Designing a Helical Minibinder for an Actinomycete Monooxygenase

The site on this monooxygenase from Actinomycetes poses a mixed chemical problem. Hydrophobic side chains from helices and strands lie among polar and charged groups, and a binder has to cover the former without depriving the latter of hydrogen-bond partners.

Target sequence: MPVVVVATLTAKPESVDTVREILTAAVEEVHGEPGCQLYSLHQTGETFVFVEQWADEEALKVHSSAPAVAKMFTAAGEHLTGQPDIKMLQPIPAGNSSKGQLRP

Starting binder, 87 residues: MSKFEKDKKALLKYKRTILRSFLGDVLSEEEIKEAVKLLDKAFDEAAAEVPDDEEKKIEEAHEIWAEFIDIAFKIAKARRAERAAQQ

The predicted pose of the binder on its target:
């Protein structure tokens, strides 16, 4: 069963551009990870949000040990205001299939 | 602070967040704190085996986390099953 993750990271004001570069660089590498169905980066002000979908919990567990996410956090860690907020979610598909879920 | 110490601190912060976010329904805050202390110690012990190779220190830390998170997910699965049986 797919797992959706929403991860929110907030950059220190002086580091917004640096954080954007670090997070953007990780995206292509994560797309190559097994079971990655969506890994999409968003920004509002100093806040960055990943919206993710993984094929199952095993894929997410493997991602948590993968080099891309480790490099991302070692590079970005000093530039963030605190710990990321990470929510692991079960999709509830509903209505039109192209509108009521992130990825089929 | 050395590169390893900076990287370790960033990784442990992330690992704490992962444990809380993915397993916090079945791990207490005390258990999460103890897990992070054990990881911190294990990272230091592994790094001491390769004092002259900073890249290898980080590789060892990745391997330790991979083993740790696998065990943690097995424990979480068992605890969730036990809770379901109590309903």
């Amino acid at each position: 069963m797919p797992v959706v993750v929403v991860a929110t990271l907030t950059a220190k004001p002086e580091s917004v551009d640096t954080v954007r570069e670090i997070l953007t660089a990780a995206v292509e590498e994560v797309h190559g990870e097994p079971g990655c169905q969506l890994y999409s980066l968003h920004q509002t002000g100093e806040t960055f949000v990943f919206v993710e979908q993984w094929a199952d919990e095993e894929a997410l567990k493997v991602h948590s040990s993968a080099p891309a996410v480790a490099k991302m956090f070692t590079a970005a860690g000093e530039h963030l205001t605190g710990q990321p907020d990470i929510k692991m979610l079960q999709p509830i598909p509903a209505g039109n299939s192209s509108k009521g879920q992130l990825r089929p | 602070m050395s590169k390893f110490e900076k990287d370790k601190k960033a990784l442990l912060k992330y690992k704490r967040t992962i444990l809380r976010s993915f397993l916090g329904d079945v791990l207490s805050e005390e258990e999460i704190k103890e897990a992070v202390k054990l990881l911190d110690k294990a990272f230091d012990e592994a790094a001491a085996e390769v004092p002259d190779d900073e890249e290898k220190k980080i590789e060892e830390a990745h391997e330790i986390w991979a083993e740790f998170i696998d065990i943690a997910f097995k424990i979480a699965k068992a605890r969730r099953a036990e809770r379901a049986a109590q309903q």

All structures and binding outcomes here are model predictions, and experiments might disagree. The binder meets the target with its first and third helices. Each step makes replacements in the parent sequence, the best design up to that point.

With F22Y and A66I in place, predicted binding is about the same as for the parent sequence. Binder Y22, in the first helix, covers target L60, I86 and M88 as phenylalanine does. In the third helix, I66 only grazes target S65, like the alanine before it.

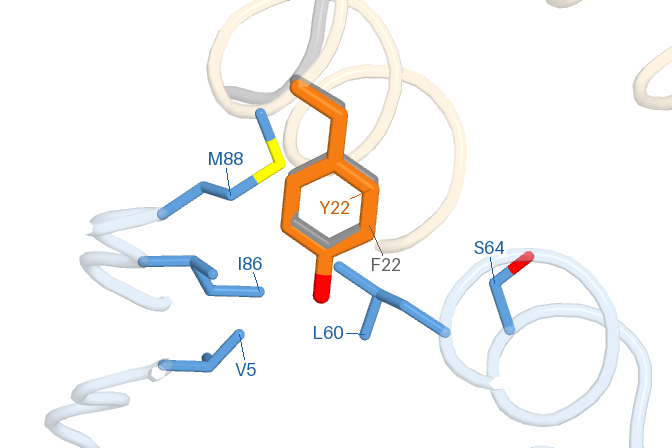
F22Y near target L60, I86 and M88, with the old side chain gray, the new one orange and target residues blue. Each close-up shows one of several predicted models, with close polar atoms joined by dashes; a bond that most other predictions lack is treated as absent in the text.

The Y14L variant's engagement with the target is predicted to remain steady. The first-helix tyrosine rests against target V69, F73 and I86. Leucine keeps target F73, reaches P84 and forms a backbone hydrogen bond to Q83, apparently an even trade.

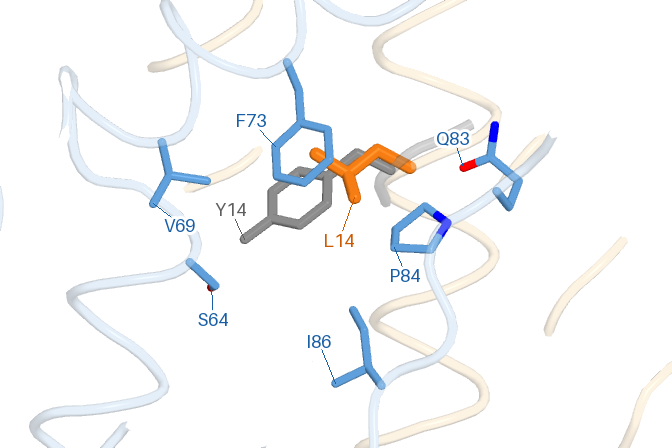
Y14L with target V69, F73, Q83, P84 and I86.

Under Y14F and W65Y, computed affinity holds steady. Binder F14 keeps target V69 and F73 but loses I86. In the third helix, Y65 gives up the tryptophan's hydrogen bonds to target S64 and S65, which suggests they are dispensable here.

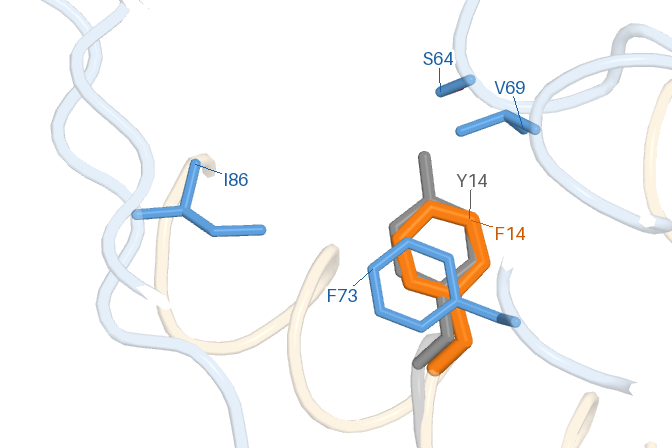
Y14F with target V69, F73 and I86.

The variant carrying R16L and F22Y is modelled as neither stronger nor weaker than the parent sequence. Either residue at first-helix position 16 only brushes target Q83, and tyrosine again reproduces the packing of binder F22.

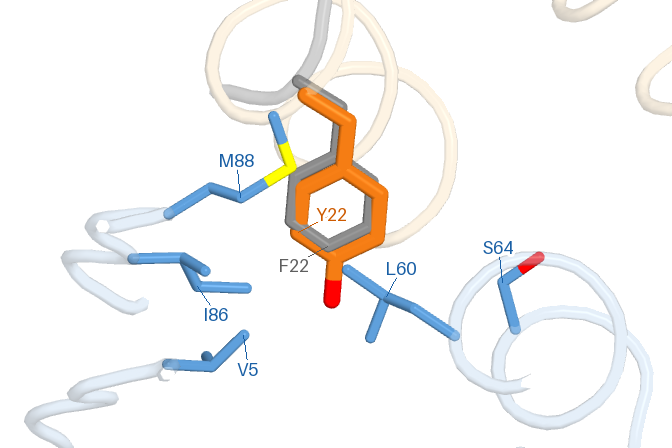
F22Y with target L60, I86 and M88.

As a variant of the parent sequence, D7N with F73A is predicted to be a weaker binder. In the parent, binder D7 lies against target T74 and binder F73 against target K61. Removing that third-helix ring may cost packing, but the variant has no reliable modelled pose to check.

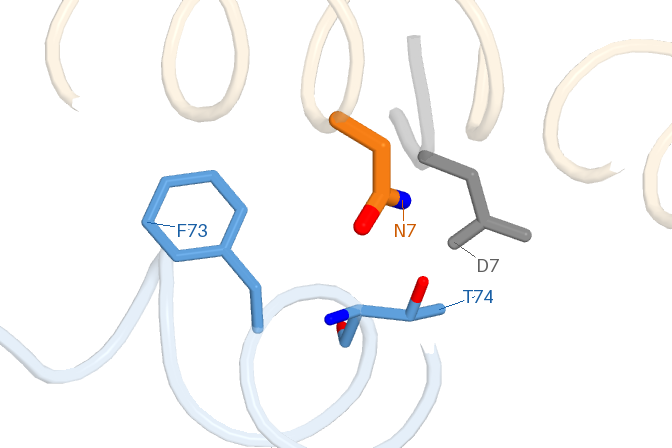
D7N with target F73 and T74.

Against the parent sequence, Y14R with D70E is predicted to lose on binding by a wide margin. Arginine brings charge to a hydrophobic contact, while glutamate lengthens the third-helix side chain that forms a salt bridge with target K61. Either could be responsible, and the pose is too uncertain to decide.

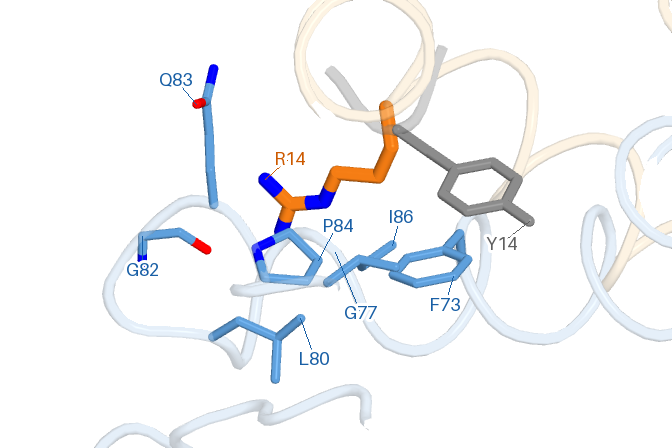
Y14R, laid onto the earlier design's pose, with target F73, Q83, P84 and I86.

With D7R and Y14E in place, modelled binding matches that of the parent sequence. Binder R7 scarcely reaches target T74, and E14 retains only target F73. The thinner contacts do not explain the tie, but charge at position 14 is evidently not always costly.

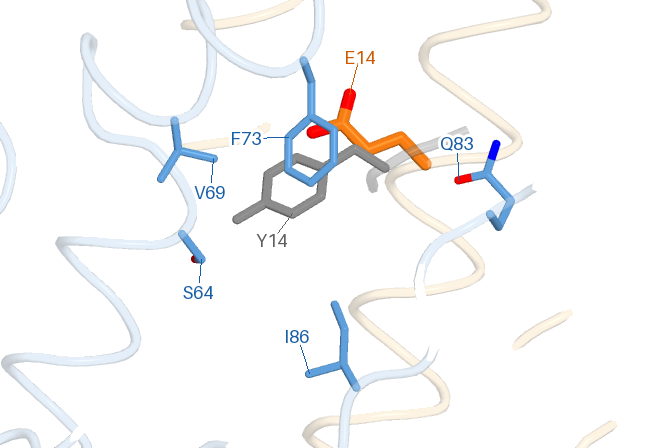
Y14E with target V69, F73 and I86.

With K13V and S21G, both in the first helix, engagement is predicted to intensify. Valine packs against target Q83 as lysine does. Glycine surrenders the serine's hydrogen bond to the target I86 backbone, while binder T17 gains one to the P84 backbone and contacts target D85. Less bulk may let the helix settle against the target. This variant becomes the parent sequence.

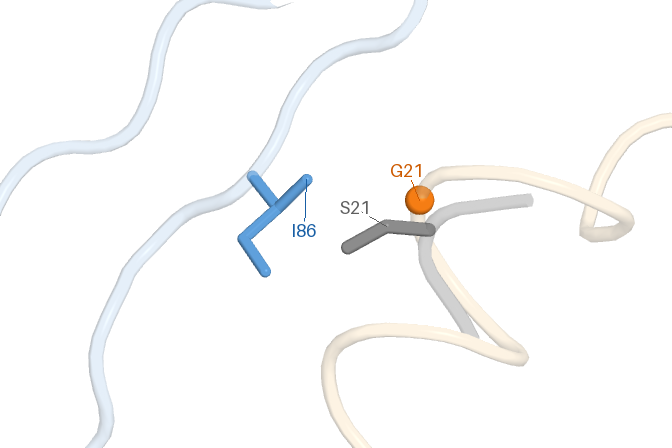
S21G beside target I86.

Under V13Y and F22I, predicted affinity goes down. Binder Y13 adds contact with target P84 and a hydrogen bond to the G82 backbone. I22, however, keeps only target M88, losing L60 and I86. A side chain branched at its beta carbon may lack the necessary reach.

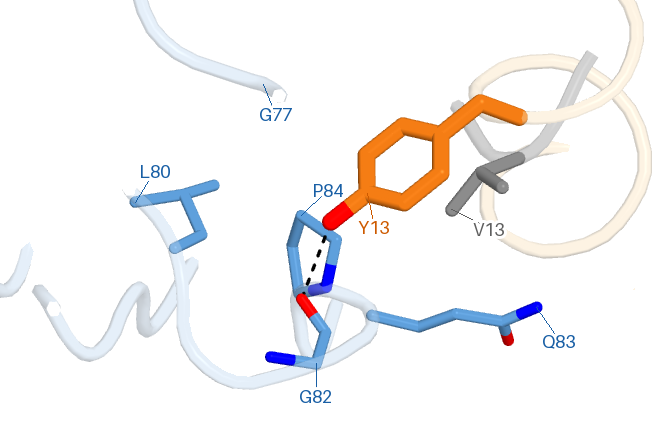
V13Y with target G82, Q83 and P84.

The variant carrying Y14F and G21L is computed to be the weaker binder. Binder L21 packs against target I86 and M88, but F14 and F22 both lose I86, and T17 loses its newly acquired contacts. Since Y14F was tolerated earlier, crowding by leucine is a plausible cause.

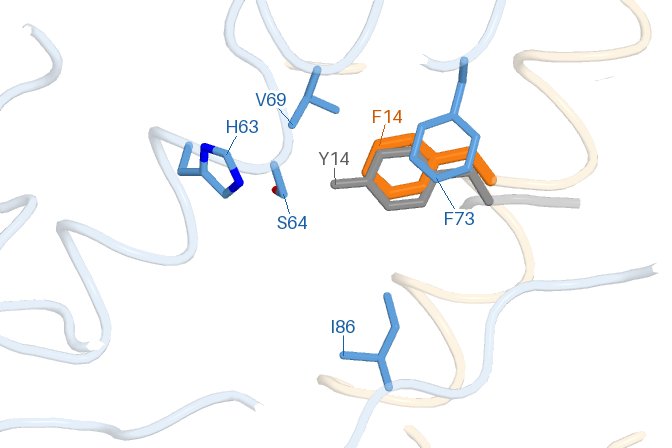
Y14F with target V69, F73 and I86.

As a variant of the parent sequence, R16D with I71R is predicted to be a stronger binder. Binder D16 hydrogen-bonds to target Q83, which arginine hardly reaches, and T17 switches its hydrogen bond from the target P84 backbone to Q83. A carboxylate suits the glutamine's amide donor. Third-helix position 71 makes no stable contact with either residue, though an indirect contribution remains possible. Both replacements are carried forward.

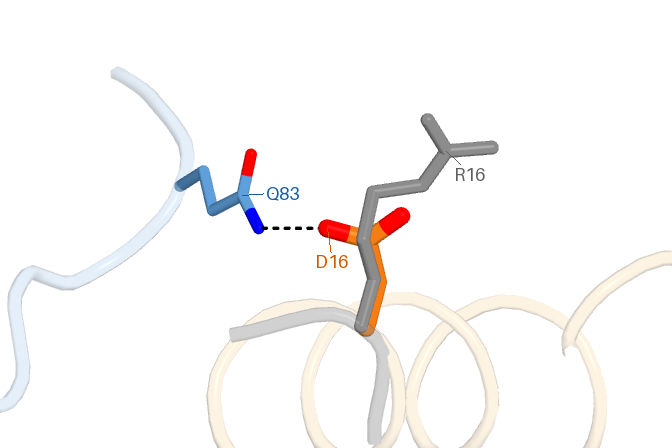
R16D beside target Q83.

Against the parent sequence, L11I with D16N is expected to lose heavily on binding. Binder N16 still hydrogen-bonds to target Q83, whereas I11, in the first helix, loses the leucine's packing on target A70 and T74. Leucine's shape may matter here, although the lost charge at 16 could also contribute.

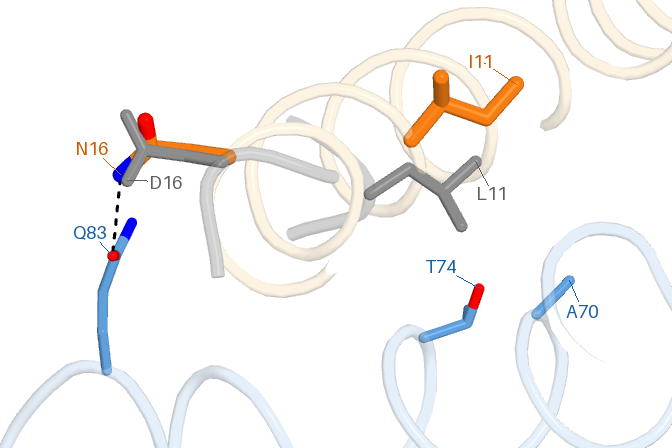
D16N and L11I with target A70, T74 and Q83.

With D16R and F22V in place, predicted binding is far weaker than for the parent sequence. Binder R16 touches target Q83 without the hydrogen bond. V22, like isoleucine earlier, retains only target M88, again suggesting that beta-branched residues fit poorly.

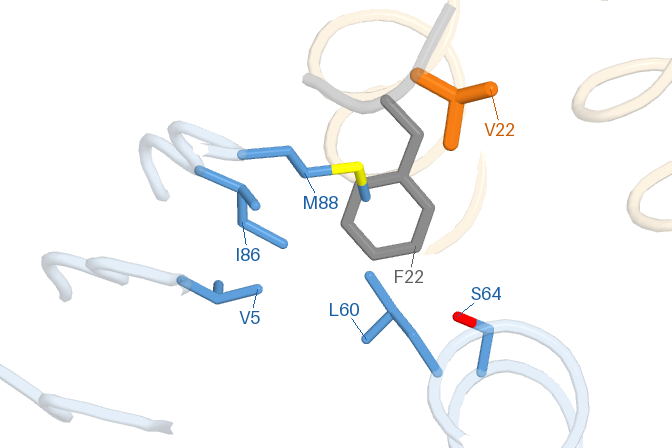
F22V with target L60, I86 and M88.

With V13I and I69K, modelled engagement fades sharply. Binder I13 preserves the contact with target Q83. Third-helix K69 adds a hydrogen bond to target S65, but puts a positive charge beside target K61, where isoleucine offers neutral packing. Repulsion may outweigh the new bond.

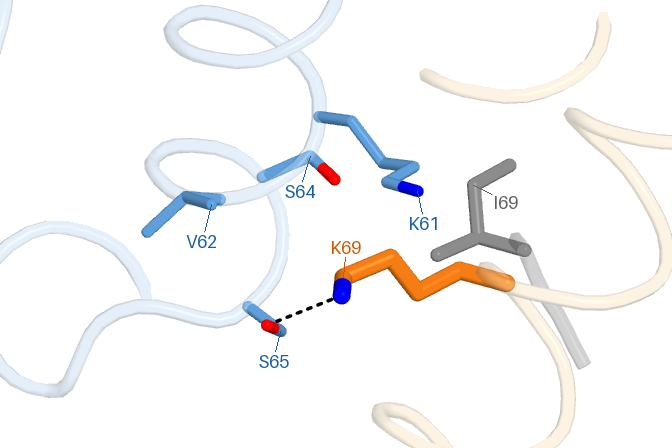
I69K with target K61, S64 and S65.

Under T17I and E60L, computed affinity drops steeply. Binder I17 still packs on target P84 and I86, but loses D85 and has no hydroxyl to bond with Q83. That loss is the more visible explanation, since binder position 60, in the third helix, makes no lasting target contact.

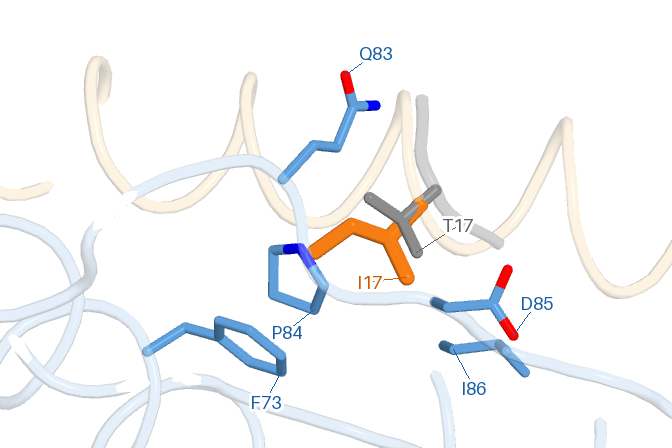
T17I with target Q83, P84, D85 and I86.

The Y14L variant, built from the current parent sequence, is predicted to be the stronger binder. Leucine keeps the tyrosine's contacts with target V69 and F73, and binder A10 and V13 now reach target F73 too, although hydrogen bonds to target S64 disappear. The smaller side chain may let its neighbors close around the ring. The same replacement tied earlier, so its benefit seems to depend on the intervening changes. It is carried forward.

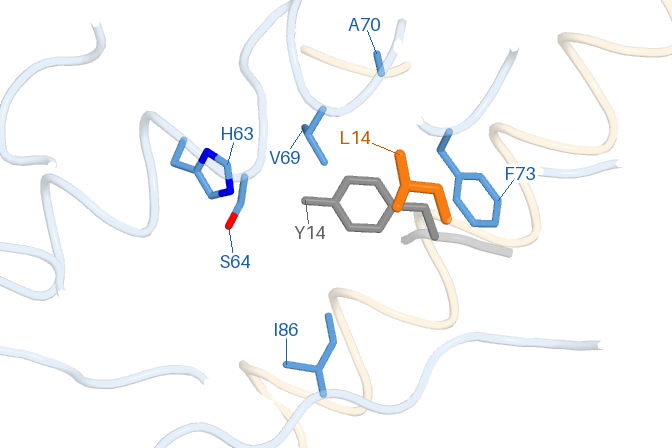
Y14L with target S64, V69 and F73.

As a variant of the parent sequence, F22L with I58V is modelled as a stronger binder. Binder L22 contacts target V5, L60, I86 and M88, just as phenylalanine does in this parent, and third-helix position 58 has no persistent target contact. Leucine may fit more comfortably, but the contacts neither explain the gain nor apportion it. This variant becomes the parent sequence.

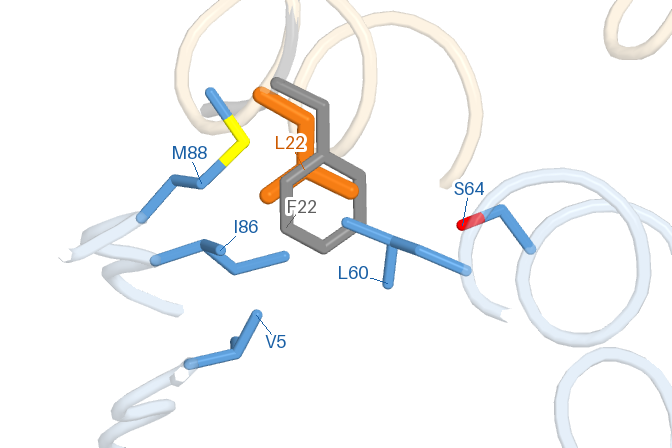
F22L with target V5, L60, I86 and M88.

Against the parent sequence, E60F with K74D is predicted to lose badly on binding. Third-helix D74 removes a like charge near target K61 but makes only glancing contact, and F60 stays clear of the target. Binder L22 loses target V5, and W65 loses target A70. An indirect disturbance is possible, especially as both variants replacing binder E60 fare poorly.

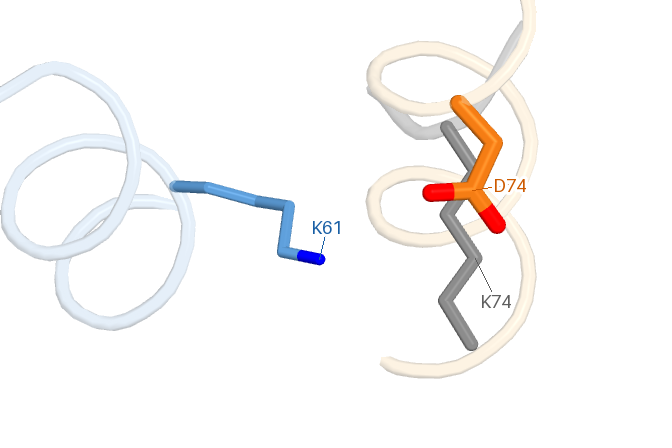
K74D beside target K61.

With L14F and I18T in place, modelled binding is much weaker than for the parent sequence. Binder F14 touches both target V69 and F73, but first-helix T18 largely gives up the isoleucine's packing on target S64. Binder L22, W65 and I69 also lose contacts. The larger ring, the smaller polar residue or both may unsettle the interface.

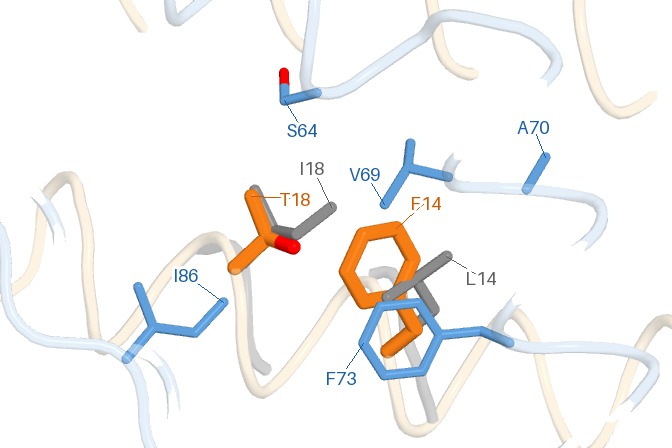
L14F and I18T with target S64, V69, F73 and I86.

The best design overall carries K13V, Y14L, R16D, S21G, F22L, I58V and I71R. It is predicted to bind far better than the starting sequence, with a confidently modelled interface.

Final sequence: MSKFEKDKKALLVLKDTILRGLLGDVLSEEEIKEAVKLLDKAFDEAAAEVPDDEEKKVEEAHEIWAEFIDRAFKIAKARRAERAAQQ

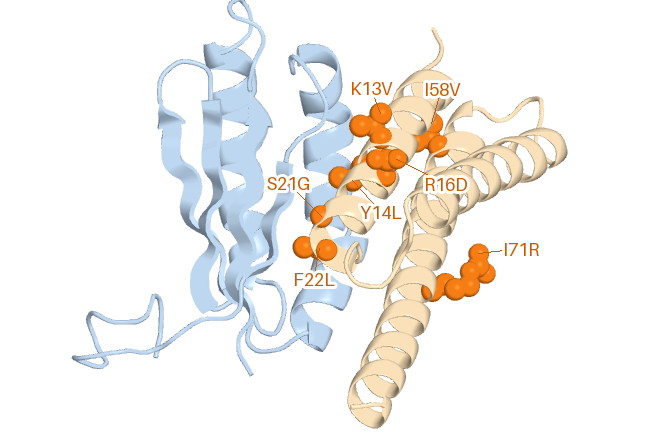
The final complex, with the target pale blue, the binder pale orange and side chains that differ from the start as orange spheres.

The predictions favor a first helix that lays moderately sized hydrophobic residues along the target: L11 on target A70 and T74, A10, V13 and L14 around target F73, I18 on target S64, and L22 across target V5, L60, I86 and M88. They also favor little bulk at binder position 21 and hydrogen-bonding side chains, D16 and T17, facing target Q83. From the third helix, W65, I69 and F73 pack along the stretch from target K61 to A70. Binder K6, D70 and R80 form salt bridges with target E78, K61 and E57, respectively.

The predictions discourage beta-branched residues at binder positions 11 and 22, a large residue at 21, loss of the hydroxyl at 17, lysine at 69 and hydrophobic replacements for E60. These cautions come from paired replacements, so each remains an inference. Of the retained changes, only Y14L is tested alone, and its predicted benefit depends on the sequence around it.